# Shaping a minibinder against an archaeal IMP dehydrogenase

The target was an archaeal inosine-5'-monophosphate dehydrogenase, or possibly one domain of it.

Target sequence: MSSKSLVRNYMTKEVISVKPDTLNEEVIKLMKETGHDGFPVINDDENIVGIVTAFDLLLKEWEDLVKDIMSTDVVIARQDMSINDASRVMFRQGISRLPVVGENGMLKGIITNTDMVRSHIERSTPTKVNYFKKTLEQLYGIKTSLKRMEVSTDDLRPTQDKVYADELQGRTYELKRGLAEPAIVVKTGNRWILVDGHHRAVAARNLGCNSIDSYVIDLKKDLELGMEKTADKSGIHTFDDIEIIDDAQHPLIAITESLKQTHDQNNKNASIHKPGTRKN

Starting binder, 63 residues: MLTEEERYKGSEKVILRIYYRRDGVDKVFEVRTWTDDIPYEMLYFASLMDPDDELLKVEVEEL

Predicted complex (target, then binder):
Amino acid sequence: MSSKSLVRNYMTKEVISVKPDTLNEEVIKLMKETGHDGFPVINDDENIVGIVTAFDLLLKEWEDLVKDIMSTDVVIARQDMSINDASRVMFRQGISRLPVVGENGMLKGIITNTDMVRSHIERSTPTKVNYFKKTLEQLYGIKTSLKRMEVSTDDLRPTQDKVYADELQGRTYELKRGLAEPAIVVKTGNRWILVDGHHRAVAARNLGCNSIDSYVIDLKKDLELGMEKTADKSGIHTFDDIEIIDDAQHPLIAITESLKQTHDQNNKNASIHKPGTRKN
Amino acid sequence: MLTEEERYKGSEKVILRIYYRRDGVDKVFEVRTWTDDIPYEMLYFASLMDPDDELLKVEVEEL
């Protein structure tokens, strides 16, 4: 169980790397060809000596060679490191890729944020689903079964009345890349109740995919869950009933110090606050 | 548009308590919620659990 959470289990072993004497122009070409935004830099002994990124190229565009722009204070992971520890390193350092080294500093692979998402889906999601199943069994005094399967969204009963456009964009990106977390469905009687995954389901429908990967907990009894009653009262019967909310209405964007006092005039046509610009 | 009371009509306010053991220590997850939302709160609790934790008991108390 816990031992399957190692970096070696999720890292990409076939790593494209560059050398310190590689021309920066060649690195740019390689980035275009591969779609990667960074590469480990290895010496002739295959030991890591640096990392070069698109950001380094932008900051030091006058230099010709990788060794002149690369970061030499390289943060690495070891193959036997836990993936959670690797994730914490990436988060604390603000990086999206982490070279994986073996003994003597030899490059063995690379692990990325995508691998962390995949690991979560393979490890943390089943644990969550199993505990959810156990709490349902305990509260209702029943035995249930669990199955992972594709479920048609036409067969699912949604229970949320709103989804947010920015989160739909994220779920759409994940679906296109095979990174979407499975939905969670409770089956009771002939009803298939969506408990978690409304944004994923709406995103899938928008992409023309009418099914989603789901964990289905079959209660094997016909129990009335309160979430259905709440959905009925809100007029939610199908995914077509769900309202899509744009960013202006998202709770995280609501700042309301004096909106009512200035309602008669939109005096805030000034430039929208901008994220910090990059250096240079 | 429904108010919270209209949305939860026919539902009761409750305390959900989930007892579990972690590293040999007995713990409780406690939340005030509506009975209609208990499955959502159970899912949130489940997201906090480690594989080695042990579920002990689930209780609901009416407020």

The site comprised two helical stretches of the target, Thr127 to Tyr140 and Gly226 to Ser234, along with strand residues including Ile184, Val195 and Asp196. The binder met it mainly through its second helix, the following loop and its third strand.

All structures and effects came from computational prediction, not from measurement. Each mutant was compared with the parent sequence, meaning the best design up to that point.

## The middle of the second helix

L43M replaced a binder leucine that lay against target Lys128, Phe132, Ile184 and Asp196. The mutant ranked worse. Methionine kept most of these neighbours, trading Asp196 for Val195, but its flexible chain may have filled the space less snugly.

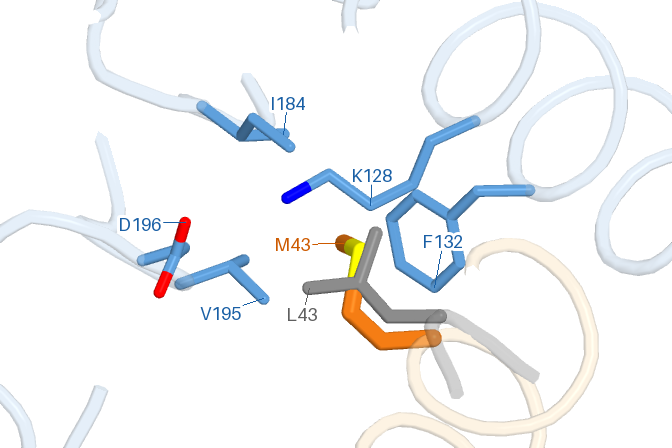
L43M among target Lys128, Phe132, Ile184, Val195 and Asp196, with the old side chain gray, the new one orange and target residues blue. Here and below, any dashes link polar atoms that lie close in one sampled model; the text follows the consensus of the predictions, so the two can differ.

D36L and L43K changed the same leucine and an aspartate that touched target Gly226 and hydrogen-bonded to Thr230. Predicted binding was far worse. The binder adopted a different pose, with Leu36 on target Arg88 and Lys43 in a salt bridge with Glu174. A charge was probably unwelcome beside Phe132 and Ile184, although either mutation could have contributed.

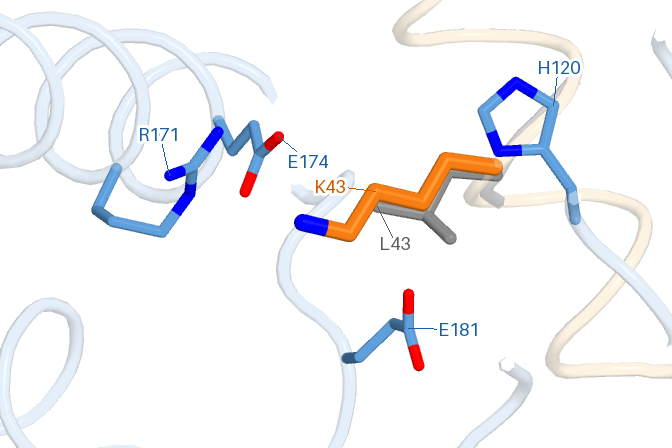
L43K with target His120, Arg171, Glu174 and Glu181, the parent superposed on the mutant's pose.

M42L altered a methionine resting on target Phe132, Thr135, Leu136 and Leu139. The predicted effect was positive, and this mutant became the parent sequence. Leucine kept the first three contacts without reaching Leu139, suggesting that a compact hydrophobic fit mattered more than reach.

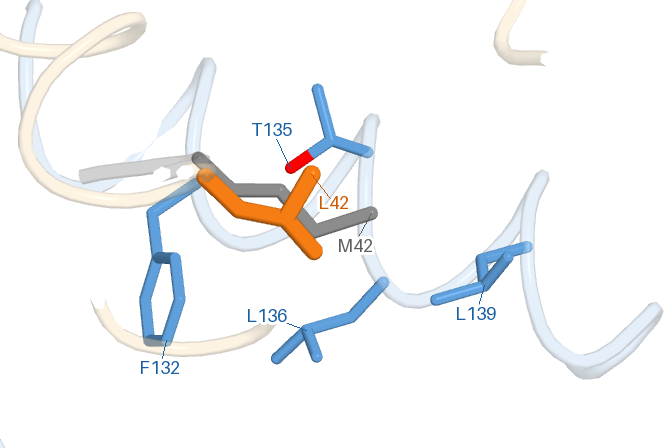
M42L beside target Phe132, Thr135, Leu136 and Leu139.

## The N-terminal segment and the flanks of the helix

L2N, R7L and Y44F came together. Binder Leu2 had touched target Lys233 and Arg7 had touched Thr230, while Tyr44 had no stable partner. This mutant ranked far worse. It could not be placed reliably on the target, so no contacts were available to explain the drop.

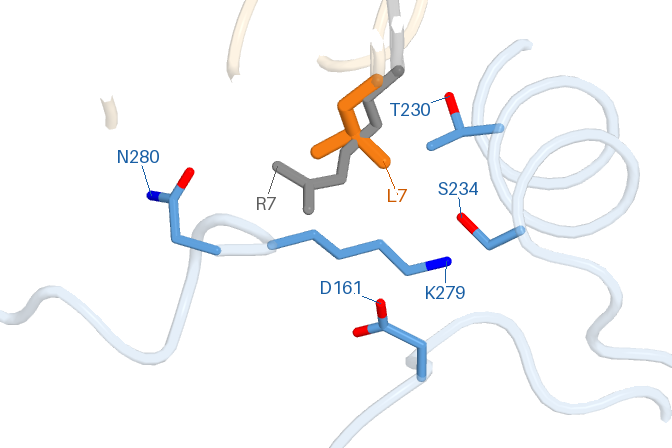
R7L laid onto the parent's pose, near target Asp161, Thr230 and Ser234.

The next mutant carried Y40F, A46S and D50V. Binder Tyr40 had hydrogen-bonded to target Thr159 and touched Met227, Ala46 had nestled among Lys128, Tyr131 and Phe132, and the Asp50 backbone had bonded to Tyr131. The predicted effect was strongly negative. The pose shifted, and although Ser46 added hydrogen bonds to the target backbone, Phe40 lacked the hydroxyl needed for Thr159. That loss may have contributed in this setting.

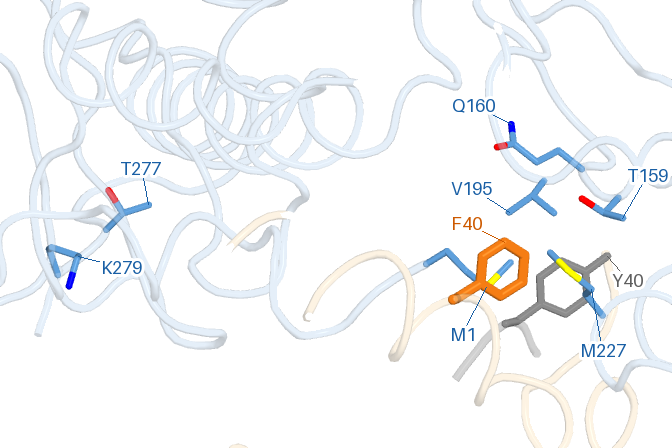
Y40F near target Thr159, Gln160, Val195 and Met227.

D37E and L42Q changed an aspartate with no lasting contact and the leucine on target Phe132, Thr135 and Leu136. The pair was predicted to bind much worse. In a shifted pose, Glu37 formed a salt bridge with target Arg118, while Gln42 hydrogen-bonded to Thr135 and left Leu136. The new polar bonds apparently did not repay the lost hydrophobic packing.

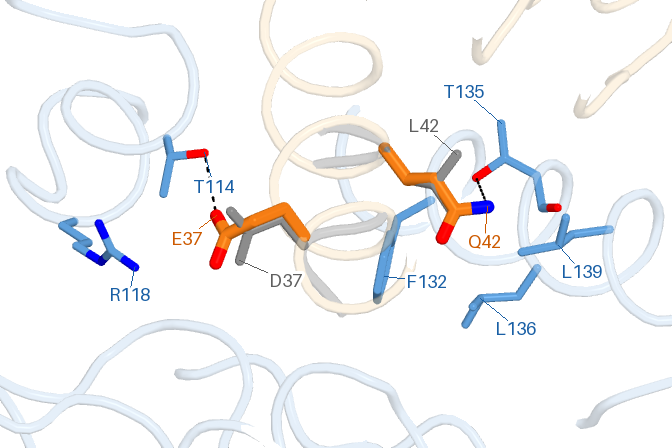
L42Q and D37E with target Thr114, Arg118, Phe132 and Thr135, the parent superposed on the mutant's pose.

## Around target Tyr131

A46V, M49I and D50E altered three binder residues that touched target Tyr131, with Ala46 also meeting Lys128 and Phe132. The combination ranked far worse. Val46 and Ile49 kept the same neighbours, but Glu50 lost the backbone bond, and binder Leu42 left target Leu136. Valine's extra bulk may have pushed the helix outward.

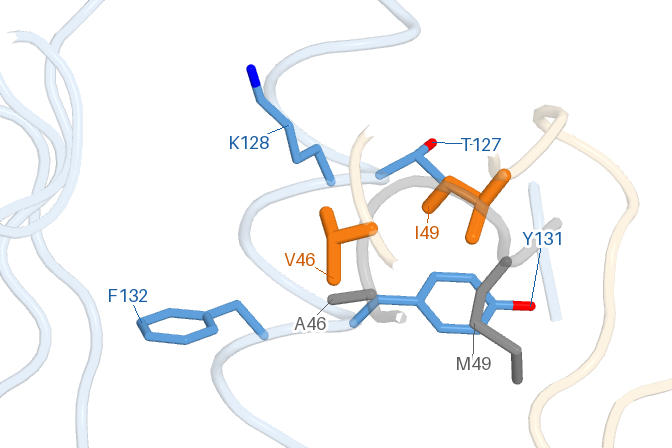
A46V and M49I beside target Thr127, Lys128, Tyr131 and Phe132.

K9E and A46S changed a lysine whose backbone bonded to target Lys233, and that same closely surrounded alanine. Predicted binding was better, and both mutations entered the parent sequence. Glu9 kept the backbone bond and perhaps suited the nearby positive charge. Ser46 retained alanine's contacts and added a hydrogen bond to the Phe132 backbone. Neither could be credited alone, and A46S had already appeared in a much poorer combination.

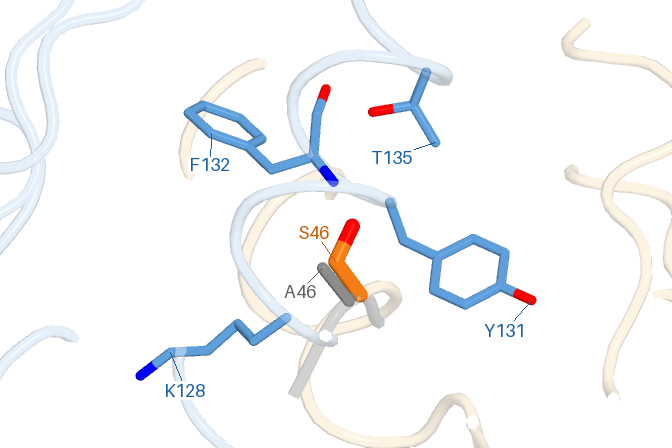
A46S among target Lys128, Tyr131, Phe132 and Thr135.

## The second helix along its length

E12K, P39E and D50E replaced a glutamate with no steady partner, a proline on target Met227 and the aspartate bonded to Tyr131. The predicted effect was neutral, so the parent sequence stayed. As the pose shifted, Glu39 hydrogen-bonded to target Tyr140 and the Gly226 backbone, while Lys12 found no regular partner. Glu50 only grazed the target and binder Tyr40 lost its bond to Thr159, so gains and losses may have cancelled.

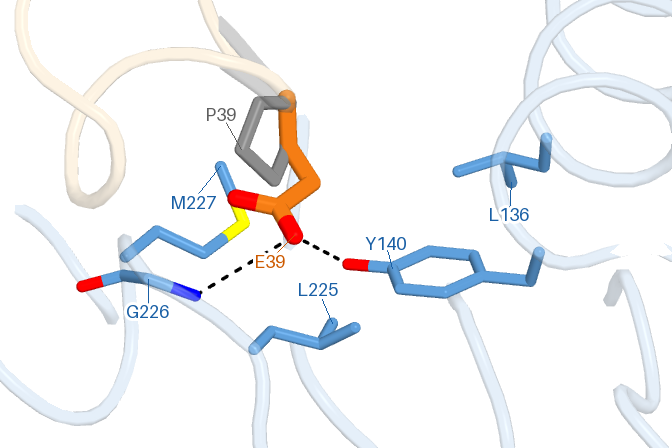
P39E near target Tyr140, Leu225, Gly226 and Met227, the parent superposed on the mutant's pose.

L42V, L43V and E54R changed both leucines flanking target Phe132, plus a glutamate that skimmed Tyr131. The ranking was far worse, and no dependable pose emerged. Valine is shorter than leucine and less suited to helices, so the paired substitution plausibly weakened the hydrophobic centre.

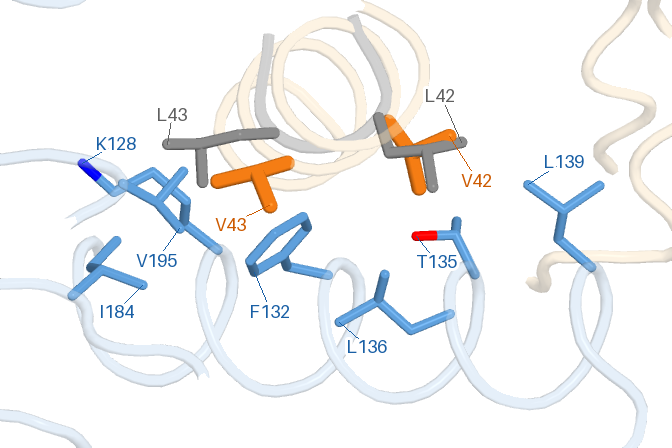
L42V and L43V laid onto the parent's pose, near target Lys128, Phe132, Leu136 and Ile184.

R7Y, G10F and L43Y introduced three aromatic rings. Binder Arg7 had formed a salt bridge with target Asp161 and touched Thr230, Gly10 had brushed Lys233, and Leu43 had sat between Phe132 and Ile184. This mutant was predicted to bind far worse. It docked differently, with Tyr7 on target Arg123, Phe10 on Arg88 and Tyr43 making only glancing contacts. The original site may have lacked room for the rings.

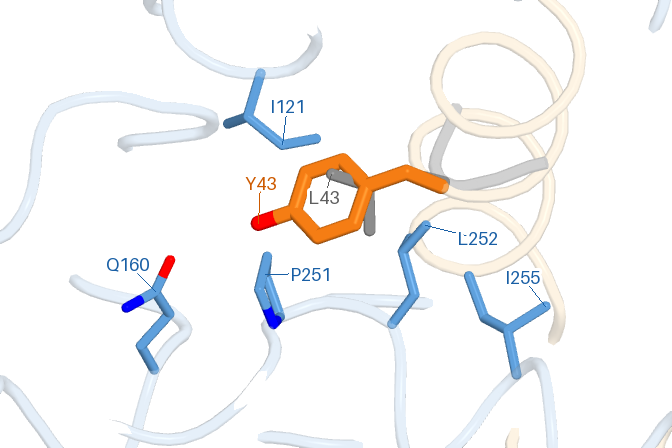
L43Y near target Ile121, Gln160, Pro251 and Ile255, the parent superposed on the mutant's pose.

P39E and Y40E replaced two residues on target Met227, of which the tyrosine also touched Val195 and bonded to Thr159. The predicted effect was strongly negative. The binder shifted, leaving Glu39 without a consistent partner and Glu40 just reaching target Lys128. Nothing appeared to make up for the tyrosine's contacts.

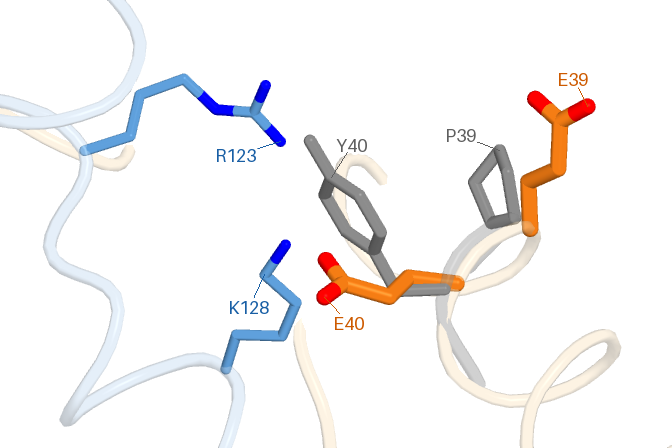
P39E and Y40E with target Arg123 and Lys128, the parent superposed on the mutant's pose.

L43F alone changed the leucine among target Lys128, Phe132, Ile184 and Asp196. It ranked far worse. The binder took another pose, with Phe43 on target Ile121. Since phenylalanine is also hydrophobic, size or shape was the likely problem.

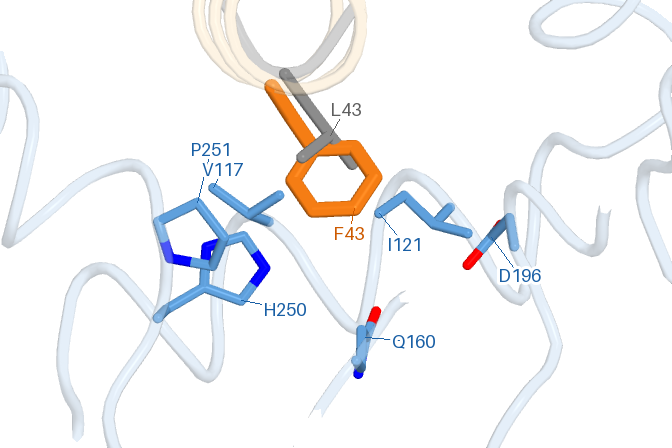
L43F near target Val117, Ile121 and Asp196, the parent superposed on the mutant's pose.

L42F and V58Y enlarged the leucine on target Phe132, Thr135 and Leu136, and a strand valine on Thr135, Gln138 and Leu139. Predicted binding was much worse, with no reliable placement. Either ring might have crowded the target helix.

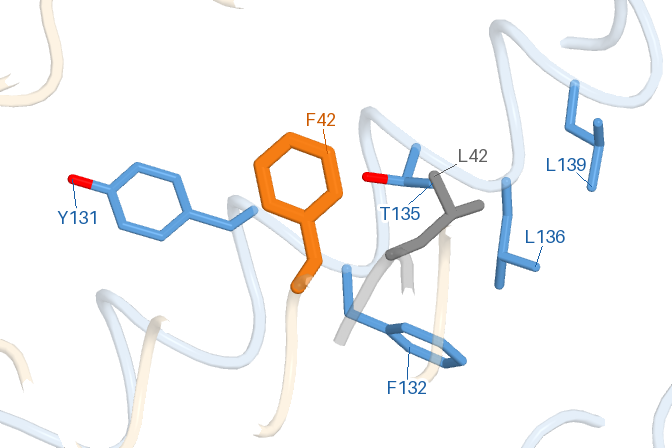
L42F with target Tyr131, Phe132, Thr135, Leu136 and Leu139.

P39E, Y40E and D50E together replaced the proline on target Met227, the tyrosine bonded to Thr159 and the aspartate bonded to Tyr131. This mutant ranked better and became the parent sequence. Glu39 hydrogen-bonded to target Tyr140 and the Gly226 backbone and lay against Leu225. Glu40 scarcely met Met227, Glu50 kept the backbone bond to Tyr131, and binder Asp36 gained a salt bridge with target Lys233.

Only D50E separated this mutant from the much poorer P39E and Y40E pair, so it mattered in this background. Its own contact was unchanged and did not explain why.

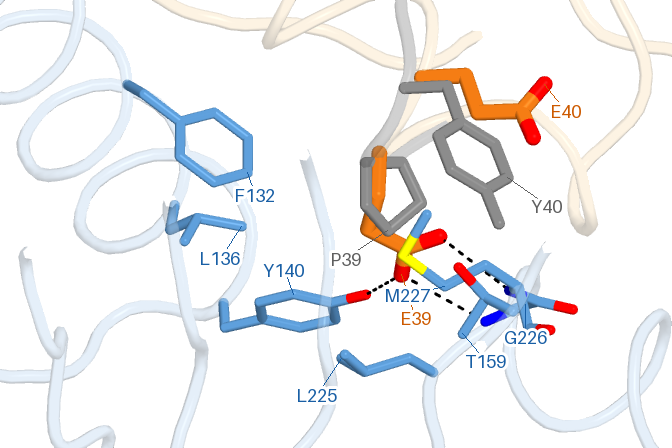
P39E and Y40E near target Tyr140, Thr159, Leu225, Gly226 and Met227.

## Along the target helix from Tyr131 to Leu139

L55K replaced a third-strand leucine lying across target Tyr131, Lys134 and Thr135. The predicted effect was negative. Lys55 held no steady contact, probably because its charge was repelled by Lys134 and its flexible chain covered the patch poorly.

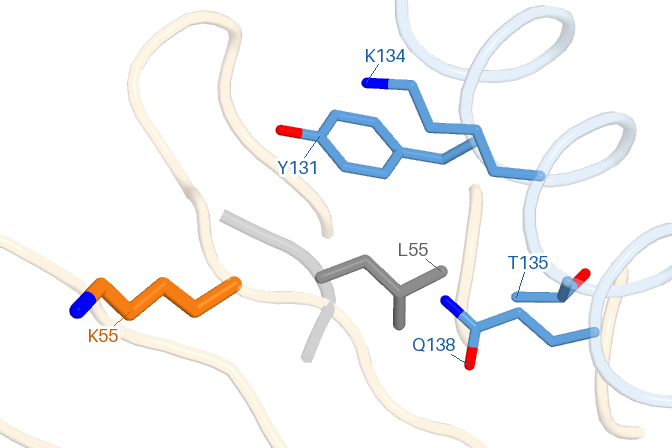
L55K beside target Tyr131, Lys134, Thr135 and Gln138.

I38E and M49I changed an isoleucine on target Leu139 and a methionine on Tyr131. The mutant was predicted to bind worse and was not kept. Glu38 still touched Leu139, placing a charge against a hydrophobic side chain. Ile49 added contacts with target Thr127 and Lys128, but binder Leu43 and Ser47 both lost Lys128. Either change could have been responsible.

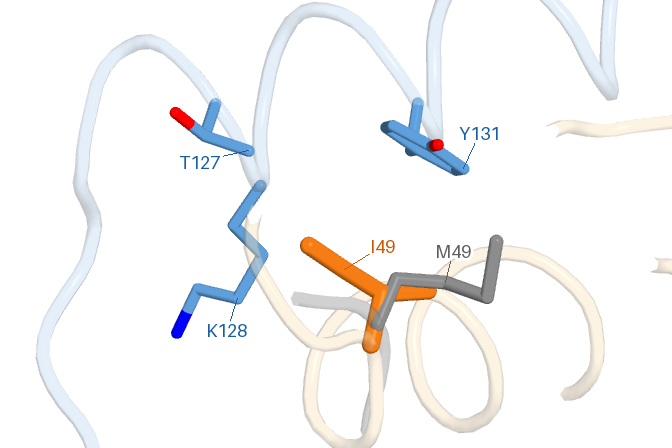
M49I with target Thr127, Lys128 and Tyr131, the parent superposed on the mutant's pose.

## The whole interface

The best design carried K9E, P39E, Y40E, M42L, A46S and D50E. It ranked far better than the starting binder, and its interface was predicted with confidence.

Final sequence: MLTEEERYEGSEKVILRIYYRRDGVDKVFEVRTWTDDIEEELLYFSSLMEPDDELLKVEVEEL

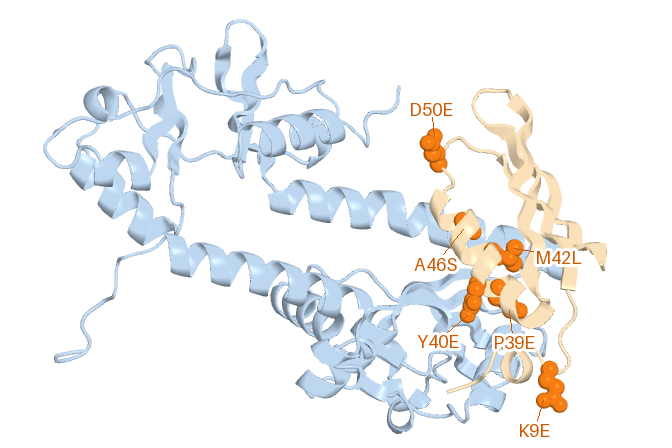
The final complex, with the target pale blue, the binder pale orange and side chains that differ from the start as orange spheres.

The predictions favored a hydrophobic centre of medium-sized side chains. Single mutations supported leucine at binder positions 42 and 43, around target Phe132, and at 55, across Tyr131, Lys134 and Thr135. Every mutant with an aromatic, polar or shorter residue at 42 or 43 ranked far worse, though most carried other changes. Binder Ile38 and Val58 extended the hydrophobic contact along the target helix, and position 46 appeared to need a small residue, serine or alanine.

Around that centre, the favored design used acidic residues: Asp36 paired with target Lys233, and Glu39 bonded to Tyr140 and Gly226. Glu39, Glu40 and Glu50 improved the prediction only as a set, so they are best kept together. The predictions argued against rings or charges in the central positions, against lysine at 55, and against giving up close hydrophobic packing merely to add polar bonds.